# Antibody variants against a Desulfovibrionaceae nucleotidyl transferase domain protein

The target is a polymerase nucleotidyl transferase domain-containing protein from Desulfovibrionaceae.

Target sequence: MTATTQTKHPPAGLEALATQIRPVLERYGVVSASVFGSLARGEERPESDVDLLVEFDANATLLTLAGLEAELCRELGREVDVVTPRGLKKMIRPQVMAEQVRIYG

Starting Fv, numbered sequentially along each chain: VH: QVQLVQSGAEVKKPGSSVKVSCKASGDSINNYVISWVRQAPGQGLEWMGGILPFKDVTNYAPKFQDTVTITADKSTNTVYMEMRSLRSEDTAVYYCASENMDNDFKGSFDPWGQGTLVTVSS VL: QSALTQPASVSGSPGQSITISCTGTSSDFGDLSGVSWYQQHPGKAPKLMIFDVSKRPSGVSNRFSGSKSGNTASLTISGLQVEDEADYYCSSIDFKRKRYVFGGGTKLTVL

Predicted starting complex, target first:
Amino acid sequence: MTATTQTKHPPAGLEALATQIRPVLERYGVVSASVFGSLARGEERPESDVDLLVEFDANATLLTLAGLEAELCRELGREVDVVTPRGLKKMIRPQVMAEQVRIYG
Amino acid sequence: QVQLVQSGAEVKKPGSSVKVSCKASGDSINNYVISWVRQAPGQGLEWMGGILPFKDVTNYAPKFQDTVTITADKSTNTVYMEMRSLRSEDTAVYYCASENMDNDFKGSFDPWGQGTLVTVSS
Amino acid sequence: QSALTQPASVSGSPGQSITISCTGTSSDFGDLSGVSWYQQHPGKAPKLMIFDVSKRPSGVSNRFSGSKSGNTASLTISGLQVEDEADYYCSSIDFKRKRYVFGGGTKLTVL
Repeated sequence: MTATTQTKHPPAGLEALATQIRPVLERYGVVSASVFGSLARGEERPESDVDLLVEFDANATLLTLAGLEAELCRELGREVDVVTPRGLKKMIRPQVMAEQVRIYG
Repeated sequence: QVQLVQSGAEVKKPGSSVKVSCKASGDSINNYVISWVRQAPGQGLEWMGGILPFKDVTNYAPKFQDTVTITADKSTNTVYMEMRSLRSEDTAVYYCASENMDNDFKGSFDPWGQGTLVTVSS
Repeated sequence: QSALTQPASVSGSPGQSITISCTGTSSDFGDLSGVSWYQQHPGKAPKLMIFDVSKRPSGVSNRFSGSKSGNTASLTISGLQVEDEADYYCSSIDFKRKRYVFGGGTKLTVL
């Protein structure tokens, strides 16, 4: 019954998400992160995956990527798919680059 | 400049466990991913999993997820691979190999350990 | 069952050039620009010959070269020598599953 509608928040979903995951991103050496997919388009449902495009510092490996994905999954209680620019499929790359919303860095 | 030296060959019975060591020298294991790759007789290379000791992160191929545990002991600069519930088809040479950190994920293994033959037979 | 497909064998004579292919069979691989190639002689550990598609580690002969086109990477060995007879493996990253994958291997015979 406590409503936050009387409090003026910026568009709440992405800002709240960014605040929640920032400590994890910092711990894993993430330089920048953007959402894409349904979350970026405003089409998310409760079961929607969180799609993140990330760039890492020089200390990253494939295991860093896998570990980040697993920890974000635990932090958010949702499926998280973490991709890098190199891991994007060529067919979807233009769409991802056009729709992405920077949330970190 | 890191060098990887593995423990010696082992003969095991089905249902038992084996723990193979991979000792690094010349640099700290904290600077590398250490992966395990096996090769059954006459067969190809098969990635089993790896560990990033700096972050204490492991990742396993699904085939090995329930039977393999990879650990690191930073004080001895050594990585271990333990495989449980051994079967005869687990007879193979087991290699450790290192990957430098690389934010572009170019995925190369250099150097490799010398390999450890594990024979599983009755 | 590897997501990276290599021919089972190739052969050549001393002095010839040969090429070994490595094809990604799944859209789960991103850009194949991270492909590595390993040479393995009998009883020996694999040796890194090419990384990042086309780069040679220090100490690897310039007779070994790598390239890619689309989702196929190639290892070319020019001026083939008897000691080049070995098994050759490509490797790459399955970015969707966040793990390394090896090709099935190619036996090079030098006749």

All structures and binding changes here are a computational model's predictions, not measurements.

## VH K106R and VL S27A

VH K106 in CDR-H3 grazes the target's R86, and VL S27 in CDR-L1 grazes its K89. With arginine and alanine in their places, predicted binding is about the same, so the starting design stays. The arginine puts like charge near R86, and VH D104 loses its salt bridge to that residue, which suggests the bridge is worth little.

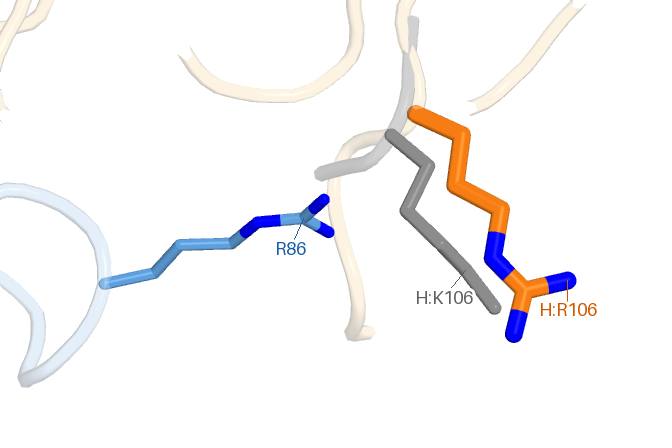
VH K106R beside target R86, with the old side chain gray, the new one orange and target residues blue. Each close-up shows one of several predicted models, with close polar atoms joined by dashes; some don't hold up in repeat predictions, and the text doesn't count them.

## VH I51V and T58L

Both CDR-H2 residues just reach target L63. The pair is expected neither to help nor to hurt, and is not kept. The valine still skims L63, the leucine finds no lasting partner, and VH N103 gains a backbone hydrogen bond with target A60. Both positions seem peripheral.

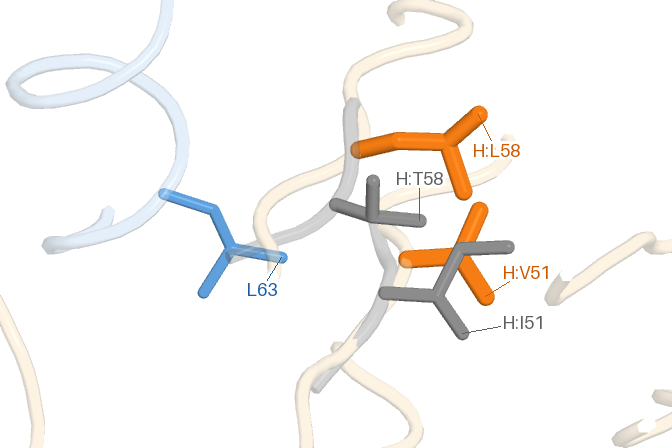
VH I51V and T58L with target L63.

## VH I51R and N103H, VL S27T and F95L

VH N103 in CDR-H3 hydrogen-bonds to the backbone of target F56 and lies against D57 and A58, while VL F95 in CDR-L3 rests on target G87. The other two positions are marginal. This mutant is predicted to bind far more weakly.

The histidine keeps only A58, and the leucine hardly reaches G87. VH V57 also comes off target L63, though VH K55 picks up target R27. Losing the hydrogen bond and the aromatic cover on glycine could both contribute.

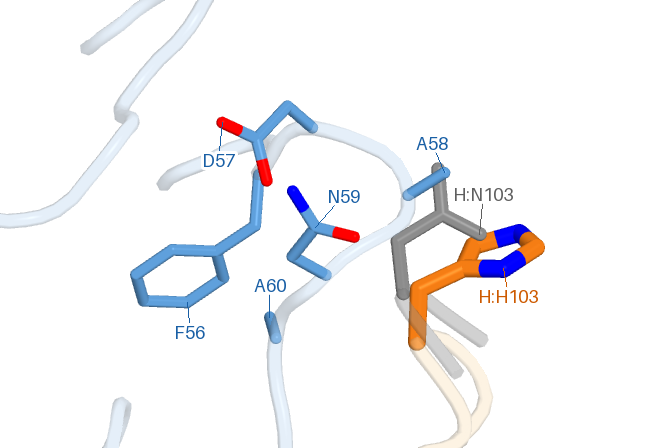
VH N103H with target residues F56 to A60.

## VH D104W, VL S27V, G34I and D52Y

VH D104 holds target R86 through a salt bridge, packing and a backbone hydrogen bond. VL G34 in CDR-L1 and VL D52 in CDR-L2 brush the same arginine, and VL S27 sits by target K89. Enlarging all four is expected to hurt badly. No reliable pose emerges, so crowding around R86 is only a guess.

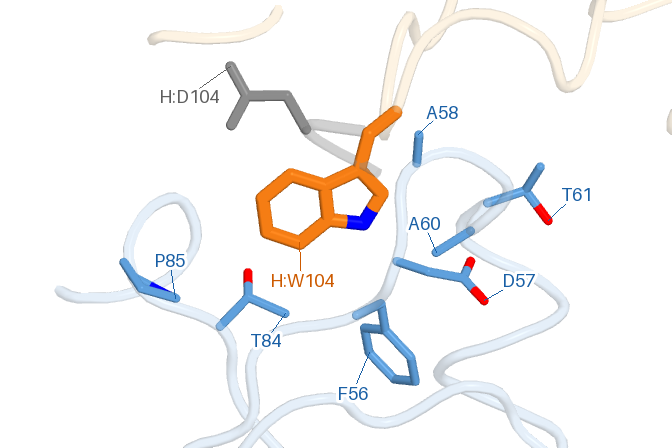
VH D104W with target residues including F56, A60 and T84.

## VH F54S and D104K

VH F54 in CDR-H2 has no stable contact, and the second change reverses the charge of the aspartate paired with target R86. The mutant is predicted to bind more tightly and becomes the best design so far.

The lysine gives up the salt bridge and packing but keeps the backbone hydrogen bond, again suggesting that the bridge is dispensable. The serine touches nothing consistently. These contacts do not explain the gain.

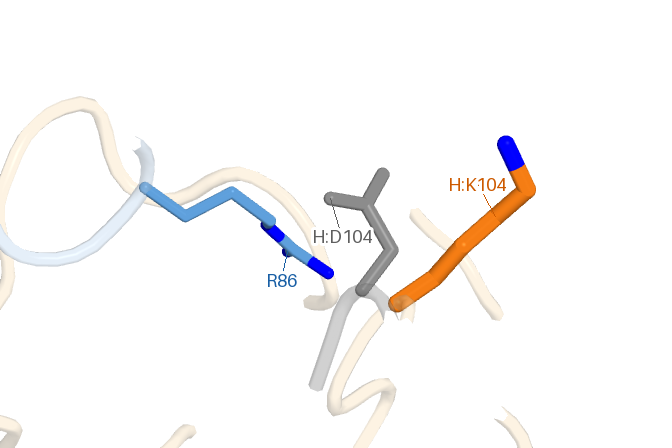
VH D104K with target R86.

## VH V57W and VL S33W

VH V57 in CDR-H2 now nestles against target Y28, L63 and G67, and VL S33 in CDR-L1 makes a backbone hydrogen bond to target R86. With tryptophan at both, the Fv is predicted to bind much more weakly and cannot be placed with confidence. A site that fits valine against a helix may have no room for an indole, though either change could be responsible.

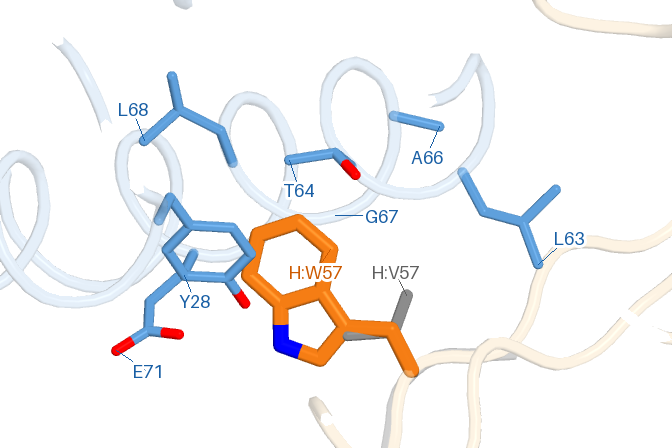
VH V57W laid onto the earlier design's pose, with target residues including Y28, L63 and G67.

## VH L52F, VL S33N, R99D and Y100G

VH L52 in CDR-H2 lies against target L63 and T64, and VL S33 bonds to target R86. In CDR-L3, VL Y100 covers target L62, which VL R99 only grazes. Together the changes are expected to hurt a great deal.

The pose shifts: the phenylalanine meets target N59, both CDR-L3 positions lose contact, and the asparagine only brushes R86. CDR-H3 loses hydrogen bonds to target F56 and A60, and a new salt bridge from VL K96 to target D81 does not compensate. Disturbed packing around the two target leucines is a plausible cause.

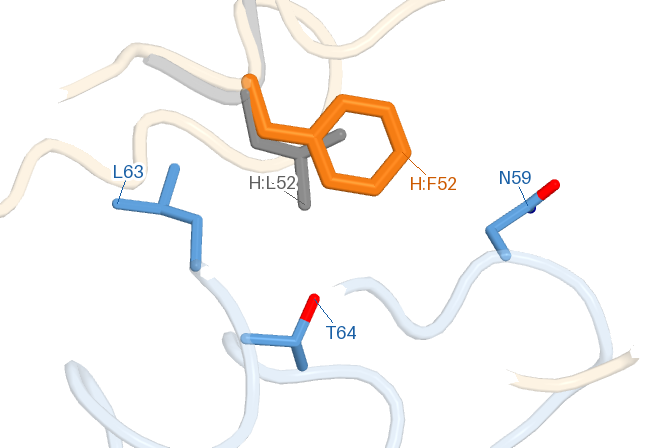
VH L52F with target N59, L63 and T64, the old binder laid onto the new pose.

## VH I51L and VL K98N

VH I51 is at the edge of target L63. VL K98 in CDR-L3 runs along target L62, L65 and A66, forms salt bridges with E69 and D81, and hydrogen-bonds to the V82 backbone. The mutant is predicted to bind far more weakly, with no dependable pose.

Asparagine has neither lysine's reach nor its charge, making it the likelier culprit, although it is not tested alone.

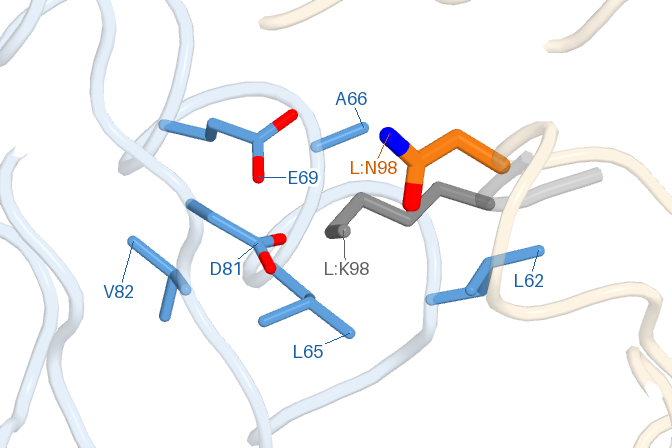
VL K98N laid onto the earlier design's pose, with target residues including E69, D81 and V82.

## VH V57Y and N103M

VH V57 sits against target Y28, L63 and G67, while VH N103 follows target F56 to A58, hydrogen-bonding to the backbone. Replacing both is expected to hurt severely.

The Fv docks differently, with the tyrosine on target L65 and G87 and the methionine just reaching L63. The ring may be too large for the valine's site, and methionine cannot donate asparagine's side-chain hydrogen bond.

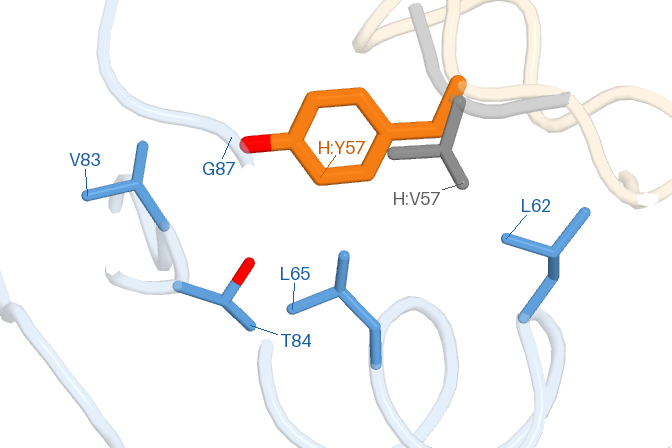
VH V57Y with target residues including L65 and G87, the old binder laid onto the new pose.

## VH K55H, N59F, E99Y and F105H

In CDR-H2, VH K55 touches target Y28 and VH N59 touches target L63. In CDR-H3, VH E99 skims target T61, and VH F105 sits among target F56, A60, T61, L62, L65 and T84. The prediction is for much weaker binding, and no pose is convincing. Polar histidine probably suits that largely hydrophobic pocket poorly, but the other three changes may share the blame.

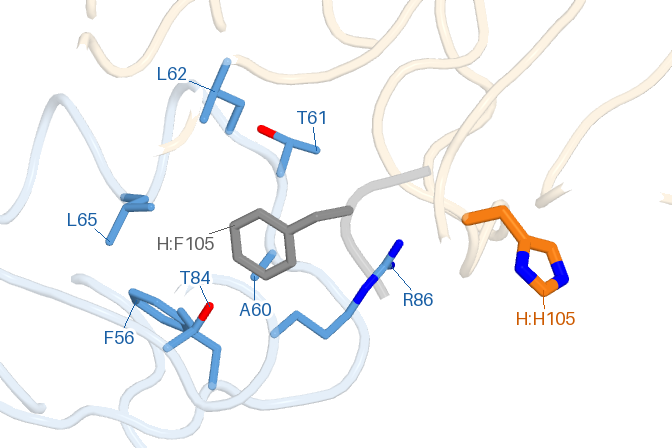
VH F105H laid onto the earlier design's pose, with target residues including F56, L62 and L65.

## VH E99Q, VL G34F, I93L and Y100A

VL I93 and Y100 both press on target L62, while VH E99 and VL G34 lightly touch target T61 and R86, respectively. This mutant is predicted to bind far more weakly, and its placement is uncertain. It may suffer from stripping a ring off L62, from forcing one into the glycine's place, or from both.

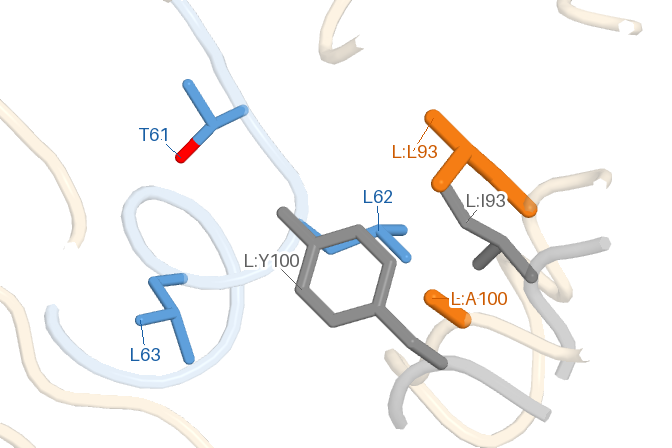
VL Y100A and I93L with target T61, L62 and L63.

## VH M101A and D102R

In CDR-H3, VH M101 lies on target N59 and T61, and VH D102 pairs backbone to backbone with target A58 and A60. The changes are expected to help, and both join the best design so far.

The arginine lies against target N59 and hydrogen-bonds to it, while the backbones of VH A101 and K104 bond to A60. VH N103 lets go of target F56 and loosens from D57 and A58, so those contacts are evidently replaceable. The gain may come from the loop resettling along the target backbone.

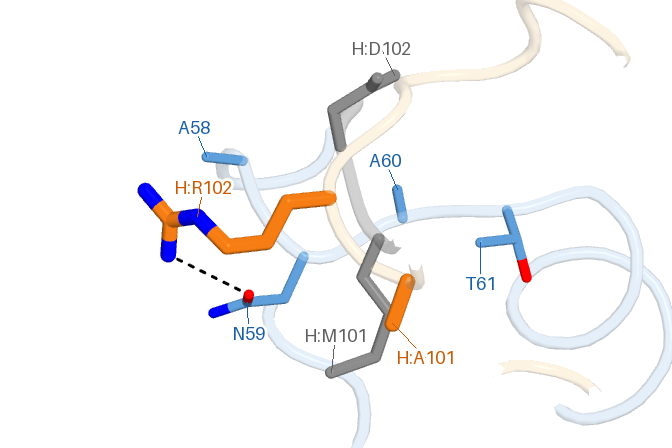
VH M101A and D102R with target A58 to T61.

## VH N103L and VL Y100M

VH N103 now only brushes target A58, A60 and T61, and VL Y100 still covers target L62. The mutant is predicted to bind more weakly.

The methionine keeps contact with L62, and the new leucine stays marginal. VH K104 gains packing on target F56 but loses its backbone hydrogen bonds to A60 and R86. The asparagine may help shape its loop, or methionine may be a poorer cover than tyrosine.

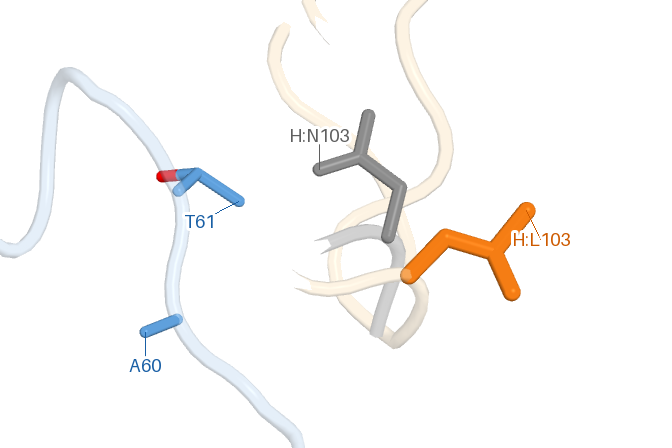
VH N103L with target A60 and T61.

## VH K55L, K106P and S108A, VL S33D

VH K55 rests on target Y28 and hydrogen-bonds to the R27 backbone. VH K106 and VL S33 now just graze target R86, and VH S108 in CDR-H3 has no regular partner. Predicted to bind more tightly, this mutant becomes the best design so far.

The leucine keeps Y28, the aspartate forms a salt bridge with R86, and the proline skims target A60. VH K104 moves its backbone bond from A60 to target A58 and packs against F56, VL F95 reaches target L62, and VH R102 leaves target N59. The new charge pair and a stiffer CDR-H3 could each contribute.

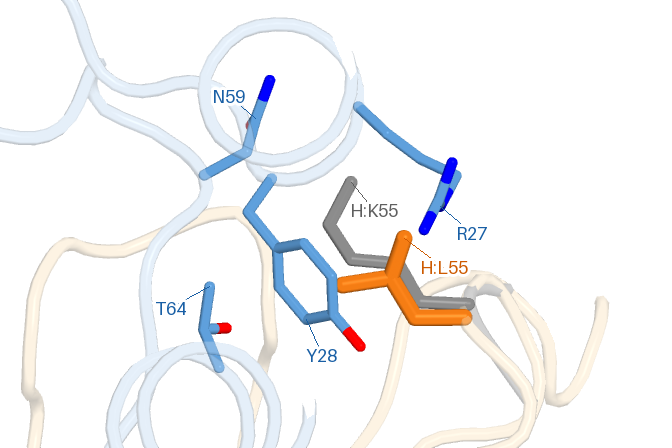
VH K55L with target R27, Y28, N59 and T64.

## VH A101M and K104N, VL D33S and I93Q

VH A101 lightly touches target A58 to T61, and VH K104 has a salt bridge with target E55 and hydrogen bonds to F56 and A58. VL D33 pairs with target R86, and VL I93 touches target L62. Predicted binding is essentially unchanged, and the changes are not kept.

Both salt bridges go, but the asparagine bonds to the backbone of target D57, N59 and A60, and the serine makes a backbone bond to R86. The methionine regains target N59 and T61, and the glutamine stays on L62. The new contacts seem to offset the lost ones.

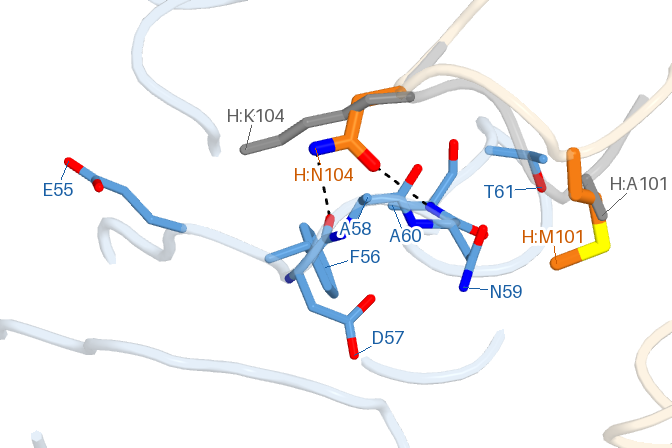
VH K104N and A101M with target E55 to T61.

## VL D33N and G34A

VL D33 lies against target R86 in a salt bridge, and VL G34 just reaches the same residue. These two changes are expected to hurt greatly.

Neither new residue holds a contact. VL F95 comes off target L62 and R86, and VH K104 stops packing against target F56. Lost charge alone is an unlikely explanation, since the previous mutant tolerates serine at VL 33. The loop may need its glycine, or asparagine may fit poorly.

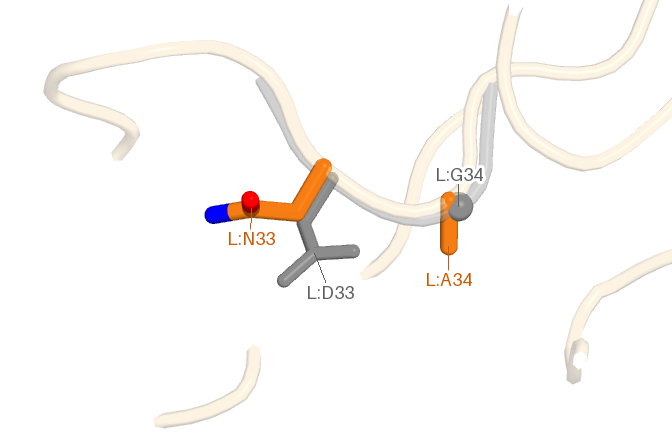
VL D33N and G34A, the old binder laid onto the new pose, with no target residue near enough to draw.

## The final design and what the target favors

The best design overall carries VH F54S, K55L, M101A, D102R, D104K, K106P and S108A with VL S33D. It is predicted to bind far more tightly than the start, with a confidently modelled interface.

Final sequence: VH: QVQLVQSGAEVKKPGSSVKVSCKASGDSINNYVISWVRQAPGQGLEWMGGILPSLDVTNYAPKFQDTVTITADKSTNTVYMEMRSLRSEDTAVYYCASENARNKFPGAFDPWGQGTLVTVSS VL: QSALTQPASVSGSPGQSITISCTGTSSDFGDLDGVSWYQQHPGKAPKLMIFDVSKRPSGVSNRFSGSKSGNTASLTISGLQVEDEADYYCSSIDFKRKRYVFGGGTKLTVL

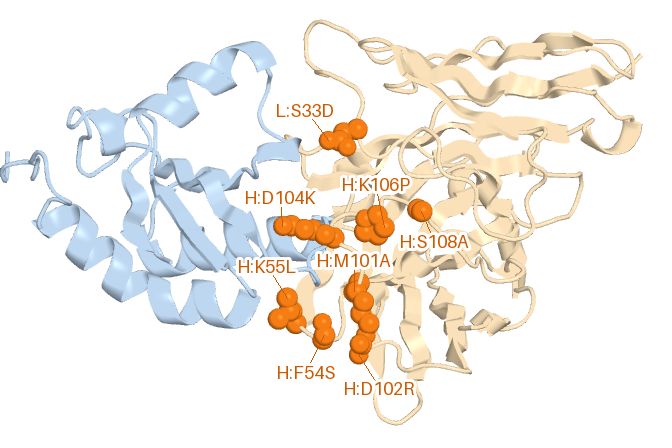
The final complex, with the target pale blue, the binder pale orange and side chains that differ from the start as orange spheres.

The predictions favor a hydrophobic center. VH F105 puts an aromatic ring among target F56, L62 and T84, while VL I93, F95 and Y100 surround L62. Compact aliphatic side chains at VH V33, L52 and V57 cover target L63, and VH L55 rests on target Y28.

Around that center they favor complementary charge: VL K98 against target E69 and D81, VL D33 and D52 against R86, and VL D31 against K90. CDR-H3 does well when it hydrogen-bonds along the target backbone from F56 to A60, with lysine or asparagine at VH 104, and the particular bonds can vary.

They disfavor large rings at VH 57 and 104, replacing VH N103, VH F105, VL K98 or VL Y100, and adding any side chain at VL G34. Each of these warnings comes from mutants with several changes, so none is established for one position alone.